The surface covered by this minibinder lay mostly along the C-terminal helical stretch of its target, a CENP-V/GFA domain-containing protein, and extended onto nearby loops. It offered a mixture of aromatic, aliphatic and charged side chains.

Target sequence: MIYQGSCHCGAITFEVEAPDEVEVENCNCSICNMSGFLHLIVPQHHFRLISGADNITTYTFNTGVAKHTFCKTCGIKPFYIPRSNPDGVDVNLRCLTPQPKAVKIVAFDGQNWEQHAYTLAHKSL

Starting sequence of the 66-residue binder: NNKHRQPIKISKLILKKIKENIKSEDFDKAYIEGRKVIKENPDKSDKEVIKIFKERVKEVLGKEIQ

Predicted starting complex, target first:
């Protein structure tokens, strides 16, 4: 199914291909917890930016593998490039319309990322 | 979910090799290369992928993996 996505102000819009029933991660690492982000990781070819490329601001830290992307107008983080799956796109479920028909939220221990990252491999590979 | 290989299994094997052989500062680079090898070699066995991964880490990071 194709879902529509946006930031709050509408400057950034995108589409995501995902199943009707999805599993998303709730990560306990500091930036994920502070963002309130629900992780819908998809392969890059399932994601399409529609508008707002010039309204994206990018934050990196530590190794710089993760590319944290925000709307520079409203501050919403609608998607980003995650450390675990740099070959994919991590979409914030909260930014999608409509919501998937079924959502399973699972805890992900991002504070111990090196032990658990392999569990997400199938979501974008 | 119609993949040739189970990415979780091969990714777990690669992470184990990284943890046993690679310093934490190089962990992300080694894992990124491992994911590239998995993606580039969809028709190869887990053993073949691990062999290619070891060669890739030597090439990119100068590290031997046992």
């Amino acid at each position: 199914m194709i879902y529509q996505g946006s930031c709050h102000c509408g400057a950034i819009t995108f589409e995501v291909e995902a199943p009707d029933e999805v599993e998303v991660e709730n990560c306990n690492c500091s930036i994920c917890n502070m963002s309130g982000f629900l992780h819908l990781i998809v392969p890059q070819h399932h994601f399409r930016l529609i508008s707002g490329a010039d309204n994206i601001t990018t934050y990196t830290f530590n190794t710089g593998v993760a590319k944290h992307t925000f709307c520079k107008t409203c501050g919403i983080k609608p998607f980003y490039i995650p450390r675990s799956n740099p070959d994919g796109v991590d979409v914030n479920l909260r930014c999608l319309t409509p919501q998937p028909k079924a959502v399973k939220i699972v805890a992900f221990d991002g504070q111990n990322w090196e032990q658990h990252a392999y569990t997400l491999a199938h979501k974008s590979l | 979910n119609n993949k040739h290989r189970q990415p979780i299994k091969i990714s777990k094997l690669i992470l184990k090799k990284i943890k046993e052989n690679i310093k934490s500062e190089d962990f992300d680079k080694a894992y990124i290369e491992g994911r590239k090898v998995i993606k580039e070699n969809p028709d190869k066995s887990d053993k073949e992928v691990i062999k290619i991964f070891k060669e890739r880490v030597k090439e990119v990071l100068g590290k031997e993996i046992q």

Every structure and outcome here was predicted, with no affinity measurement behind it.

Initially, the binder's first helix laid Pro7, Ile8, Ser11, Lys12 and Leu15 along a target strip formed by Tyr118, Ala121, His122 and Leu125. Its second helix covered the target's Trp113 with Phe27 and Tyr31, and reached the loops with Asp28, Ile32 and Arg35. Each round made substitutions in the incumbent, the best design so far, and was judged against it.

Round 1 tried K12V, and the modelled interface deteriorated. The binder's Lys12 had rested against the target's Tyr118, whereas the valine variant had no reliable pose. Lysine's long hydrocarbon stem can lie across a ring; valine is shorter and less suited to a helix, and either difference may have mattered.

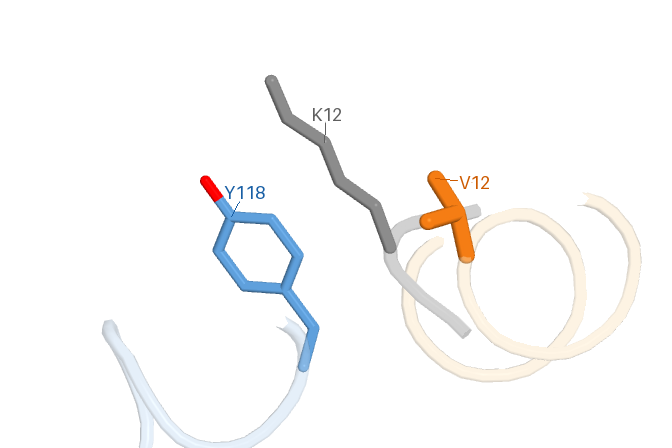
K12V beside the target's Tyr118, with the old side chain gray, the new one orange and target residues blue. These views use one predicted model apiece and draw its polar contacts as dashes; the discussion ignores those that don't recur across predictions.

Round 2 combined I8L+Y31W+R35D, which also made the modelled interface deteriorate. No dependable pose emerged. The binder's Arg35 had formed a salt bridge with the target's Asp87 and hydrogen bonds to Ser124 and the Ser84 backbone. Aspartate there would face a like charge, a plausible cause, although the changes at Ile8 and Tyr31 also affected contacting residues.

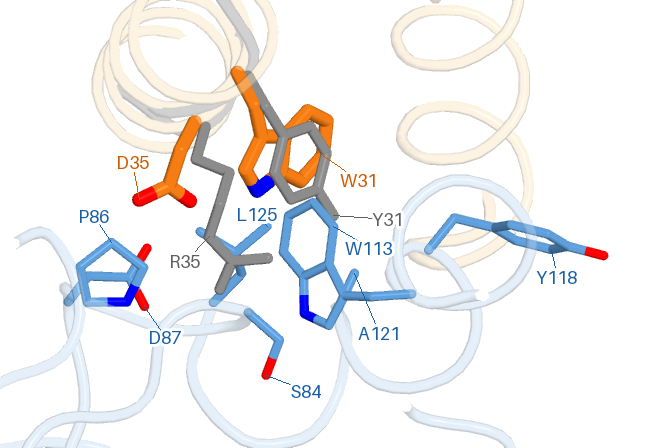
R35D and Y31W laid onto the earlier pose, with target residues including Asp87, Trp113 and Tyr118.

With P7I in round 3, the modelled interface improved greatly. Isoleucine touched the same target residues as proline: Ala121, His122 and Leu125. It probably filled this patch better, and may have steadied the first helix by restoring a backbone NH. The binder's Lys39 also reached Leu125, while Arg35 moved its backbone hydrogen bond from Ser84 to Ala121. This variant became the incumbent.

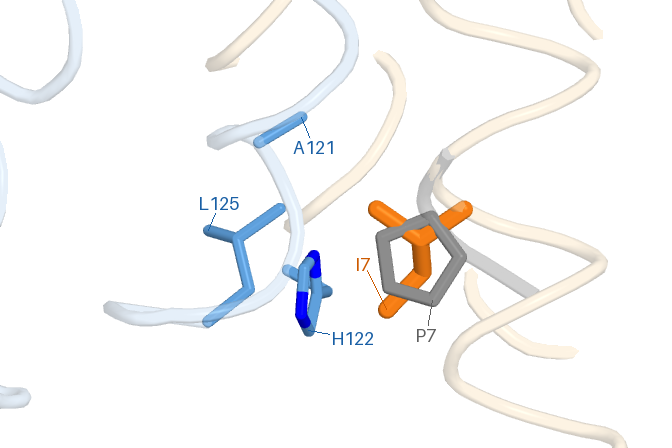
P7I with the target's Ala121, His122 and Leu125.

Round 4 brought S11A+L15M+D46A, and the modelled interface improved. The binder's Ala11 kept serine's contact with the target's Tyr118, and Met15 added Glu114 to leucine's partners, Ala117 and Tyr118. Position 46, in the third helix, made no lasting contact. Elsewhere, Arg35 regained its bond to Ser84, while Asp28 and Tyr31 lost some packing. Alanine's preference for helices and methionine's reach could both have helped, but neither was tested alone. All three substitutions were carried forward.

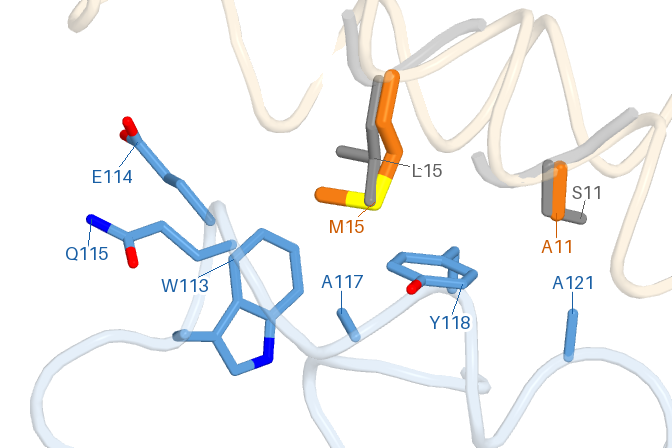
L15M and S11A with target residues including Glu114, Ala117 and Tyr118.

M15I+F27H+D28Y followed in round 5. The modelled interface deteriorated sharply, leaving no trustworthy pose. The binder's Phe27 had covered the target's Trp113 and Glu114, and Asp28 had bonded to Thr63 and paired with Arg83. A more polar ring at 27, a bulky one at 28 or branching at 15 could each have been responsible.

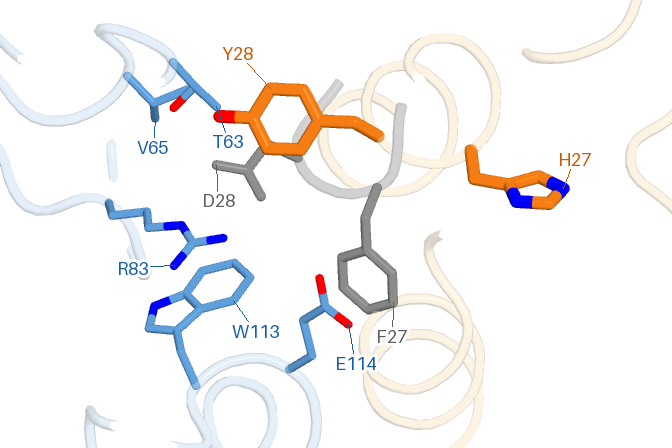
D28Y and F27H laid onto the earlier pose, with target residues including Thr63, Arg83 and Trp113.

In round 6, N21Q+K39R left the modelled interface about the same. Binder position 21 had no stable contact with either side chain. Arg39 traded lysine's packing on the target's Leu125 for a salt bridge with Asp87, while Asp28 lost its hydrogen bond to Thr63. The incumbent stayed.

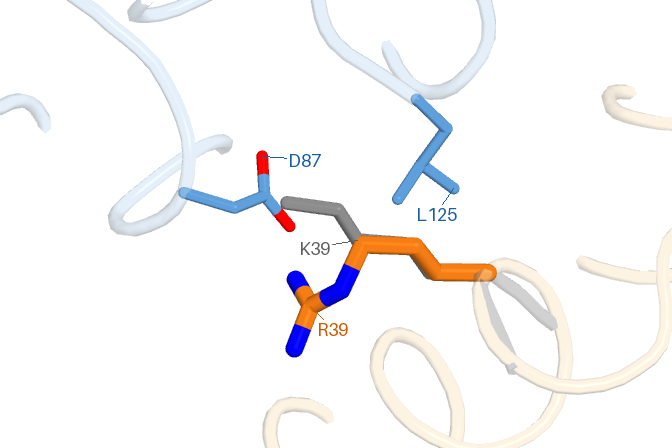
K39R with the target's Asp87 and Leu125.

Round 7 paired R5K+K39R, with no appreciable change in the modelled interface. Neither residue at binder position 5 engaged the target steadily. This time Arg39 only grazed the target's Asp87 and Leu125, suggesting that its salt bridge was easily given up.

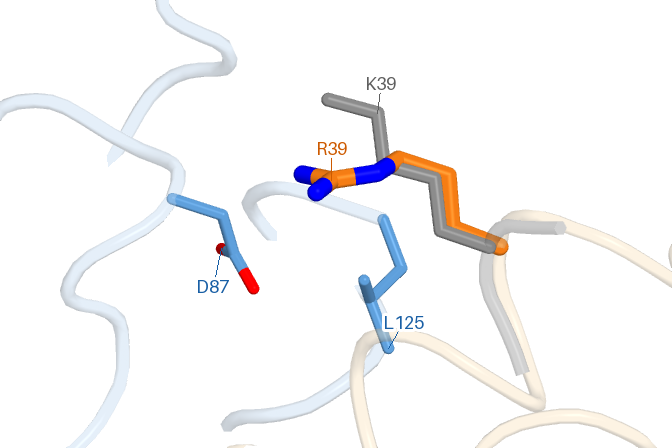
K39R near the target's Asp87 and Leu125.

Under I7S in round 8, the modelled interface deteriorated severely. Serine scarcely reached the target's Ala121, His122 and Leu125, all of which isoleucine had packed against. Contacts shifted elsewhere too, but even a new salt bridge from the binder's Lys39 to Asp87 did not compensate. Together with round 3, this suggested that position 7 needed substantial nonpolar bulk.

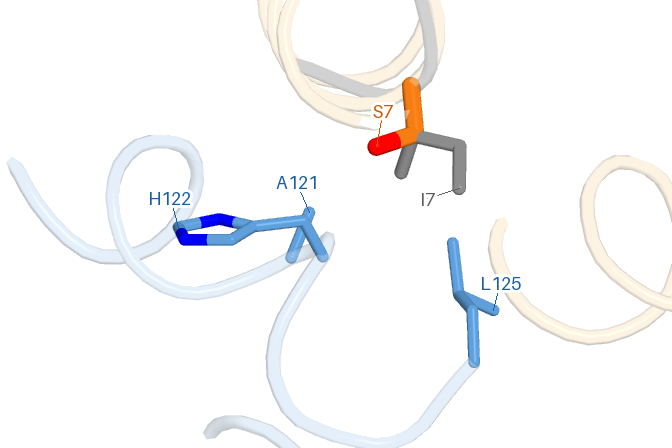
I7S with the target's Ala121, His122 and Leu125.

Round 9 tested K39R alone, and the modelled interface held level. The binder again exchanged packing on the target's Leu125 for a salt bridge with Asp87. The two interactions appeared to be of similar worth, so a new ion pair was not in itself an advance.

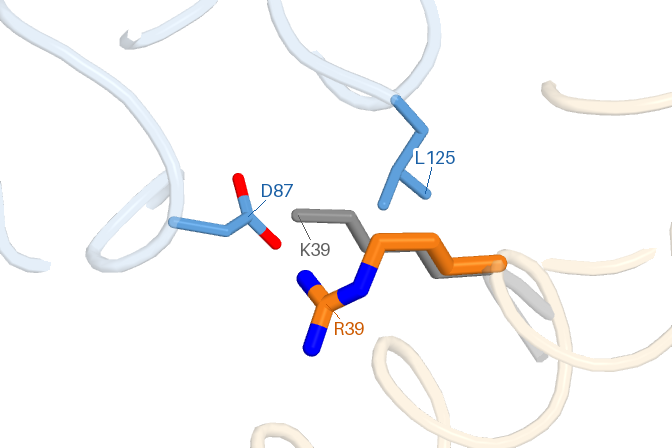
K39R alongside the target's Asp87 and Leu125.

A11R+K12S, in round 10, caused a large deterioration of the modelled interface. Both original binder residues had touched the target's Tyr118, and the variant could not be placed with confidence. Arginine may have crowded a space that had accommodated alanine and serine, or shortening Lys12 may have uncovered the ring.

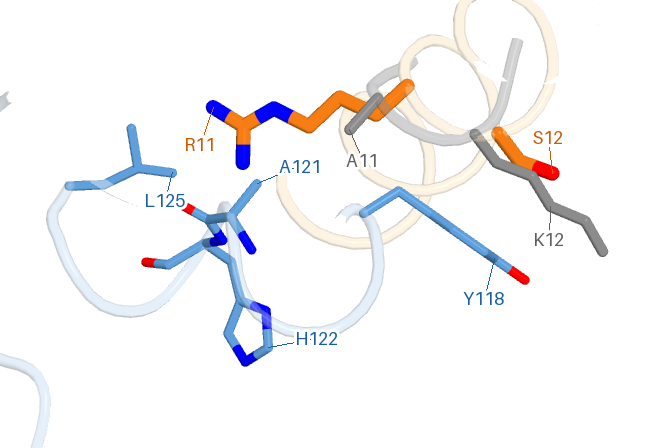
A11R and K12S with the target's Tyr118, Ala121, His122 and Leu125.

Round 11 introduced I8L+M15Y; the modelled interface neither improved nor deteriorated appreciably. The binder's Leu8 kept the target's His122 but swapped Tyr118 for Thr119, while Tyr15 kept Glu114 and Tyr118 and swapped Ala117 for Gln115. The binder's Ser24 gained a hydrogen bond to Glu114 as Asp28 lost one to Thr63. These positions seemed to tolerate other large side chains, at least together.

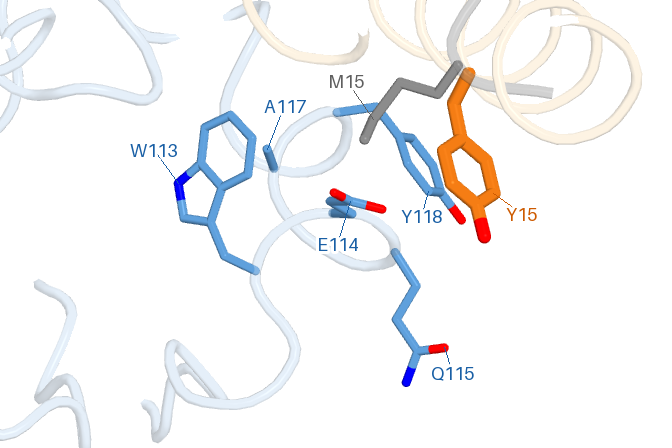
M15Y with target residues including Glu114, Gln115 and Tyr118.

N21Q by itself, in round 12, left the modelled interface essentially unchanged. Lengthening this binder amide by one methylene group created no steady target contact, consistent with a position outside the interface.

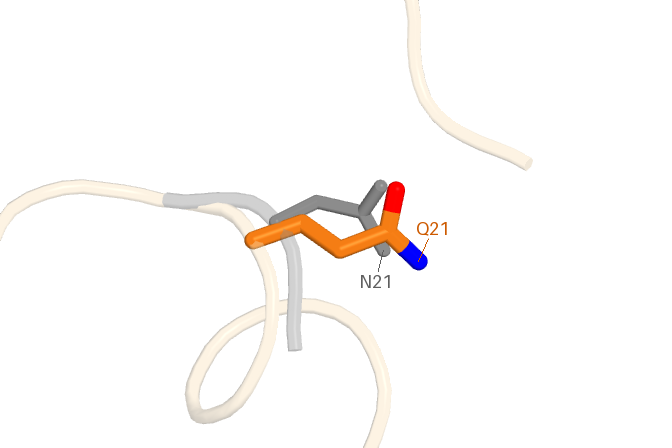
N21Q, with no target residue close enough to be drawn.

Round 13 made D28Q, and the modelled interface was comparable to the incumbent's. Glutamine gave up the bond to the target's Thr63 and the salt bridge with Arg83, but kept Val65, touched Trp113 and hydrogen-bonded to the Arg83 backbone. A negative charge therefore appeared dispensable when a polar replacement found other partners.

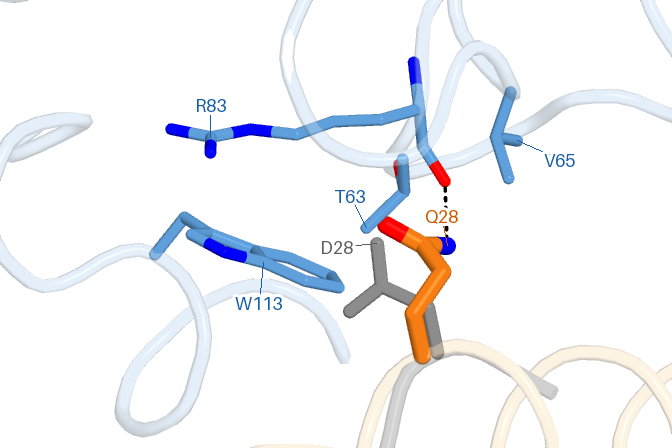
D28Q with the target's Thr63, Val65, Arg83 and Trp113.

When round 14 introduced R35L, the modelled interface deteriorated. Arginine had linked the target's Ser84, Asn85 and Asp87 in a loop to Ser124 and Leu125 near the chain end; leucine touched only Ala121. The binder's Lys39 took over the pairing with Asp87, but Ile38 lost Leu125. Arginine's reach and multiple hydrogen-bond donors were probably what leucine could not replace.

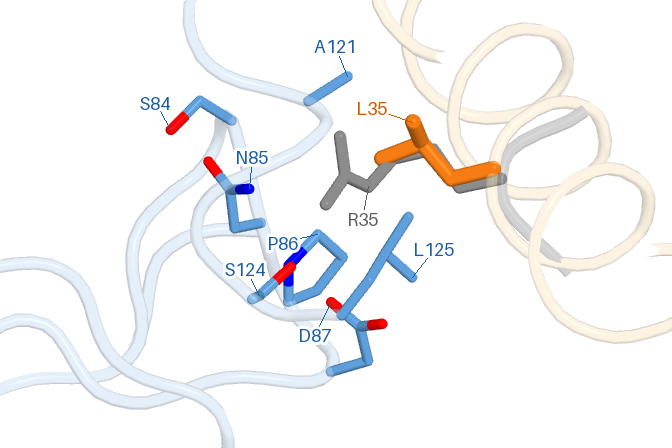
R35L with target residues including Ser84, Asp87, Ala121 and Ser124.

Round 15 tried I7P+K12I. A steep deterioration of the modelled interface followed, with no credible pose. The pair undid the gain of round 3 on the target's Ala121, His122 and Leu125 and put a β-branched residue beside Tyr118, much as in round 1. Both likely contributed.

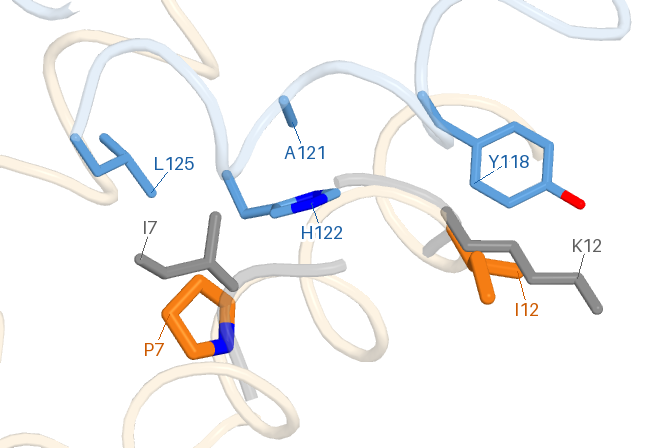
I7P and K12I with the target's Tyr118, Ala121, His122 and Leu125.

F27L+K39R came in round 16, and the modelled interface improved. The binder's Leu27 kept phenylalanine's contacts with the target's Trp113 and Glu114, and Arg39 paired with Asp87, although Met15 lost its packing. Since K39R alone had been neutral, F27L was the likelier source of the gain, alone or in concert with it. The contacts did not reveal why. This variant became the incumbent.

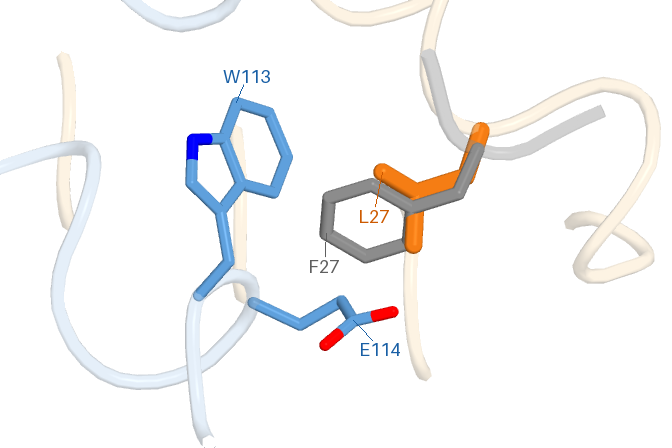
F27L with the target's Trp113 and Glu114.

With K12M+K19T+R39M in round 17, the modelled interface deteriorated markedly and the pose became uncertain. The binder lost three positive charges: Lys12 on the target's Tyr118, Lys19 at the fringe of Glu114 and Gln115, and Arg39 at Asp87. Weaker attraction to the acidic residues was one possible explanation, though no single substitution could be blamed.

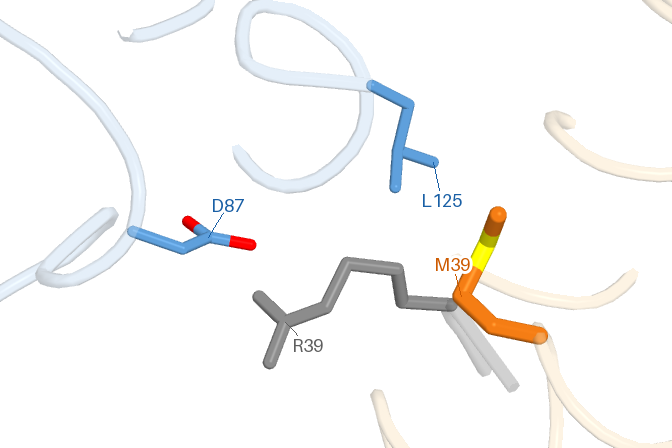
R39M with the target's Asp87 and Leu125.

Round 18 applied K19A+R39Y, and the modelled interface deteriorated greatly. No convincing pose was found even with the binder's Lys12 intact. Tyrosine could not reproduce the salt bridge with the target's Asp87, and alanine removed the charge near Glu114. Positions 19 and 39 had again changed together, so their roles remained entangled.

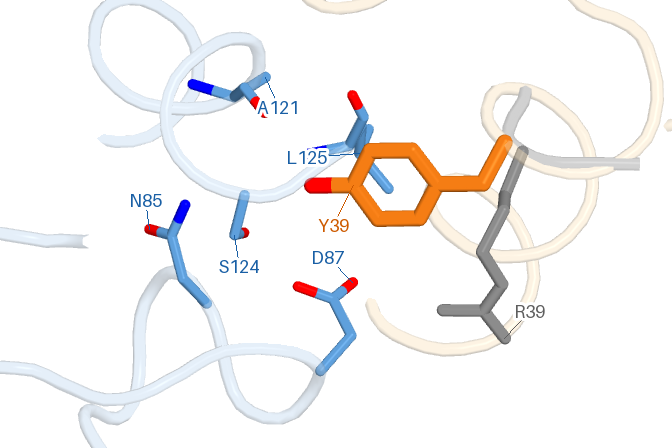
R39Y laid onto the earlier pose, with target residues including Asn85, Asp87 and Leu125.

The best design overall was that of round 16, carrying P7I+S11A+L15M+F27L+K39R+D46A. Its modelled interface was far better than the starting one and was predicted with confidence.

Final sequence: NNKHRQIIKIAKLIMKKIKENIKSEDLDKAYIEGRKVIRENPDKSAKEVIKIFKERVKEVLGKEIQ

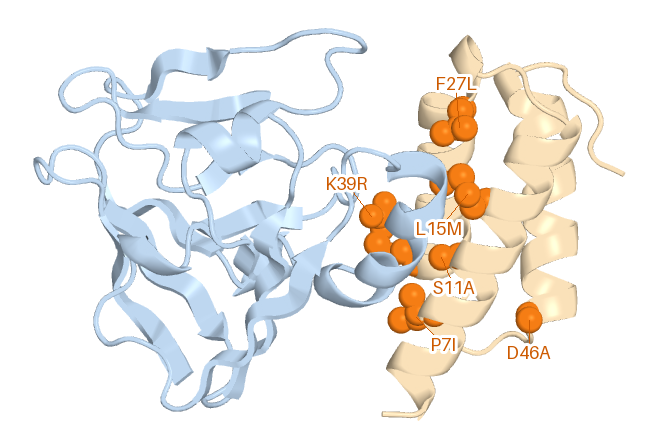
The final complex, with the target pale blue, the binder pale orange and side chains that differ from the start as orange spheres.

The predictions favored a binder that covered the target's helical stretch with nonpolar surface and tied it to the loops with polar contacts. The clearest preference was for a substantial hydrophobic side chain, isoleucine, at binder position 7, against the target's Ala121, His122 and Leu125. Around the target's Tyr118, they favored a large aliphatic residue at 8, a small one at 11 and lysine at 12. Leucine at 27 suited the target's Trp113 and Glu114, while the binder's Ile32 and Ile38 covered Val65 and Leu125, respectively.

On the polar side, the predictions favored arginine at binder position 35 to bridge the target's Ser84, Asp87 and Ser124. Position 39 accepted lysine or arginine, and position 28 aspartate or glutamine. They weighed against serine or proline at 7, valine at 12 and leucine at 35. Evidence from combined substitutions also argued, less directly, against other replacements of Lys12, bulk at 11, acid at 35 and removing the positive charges at 19 and 39 together.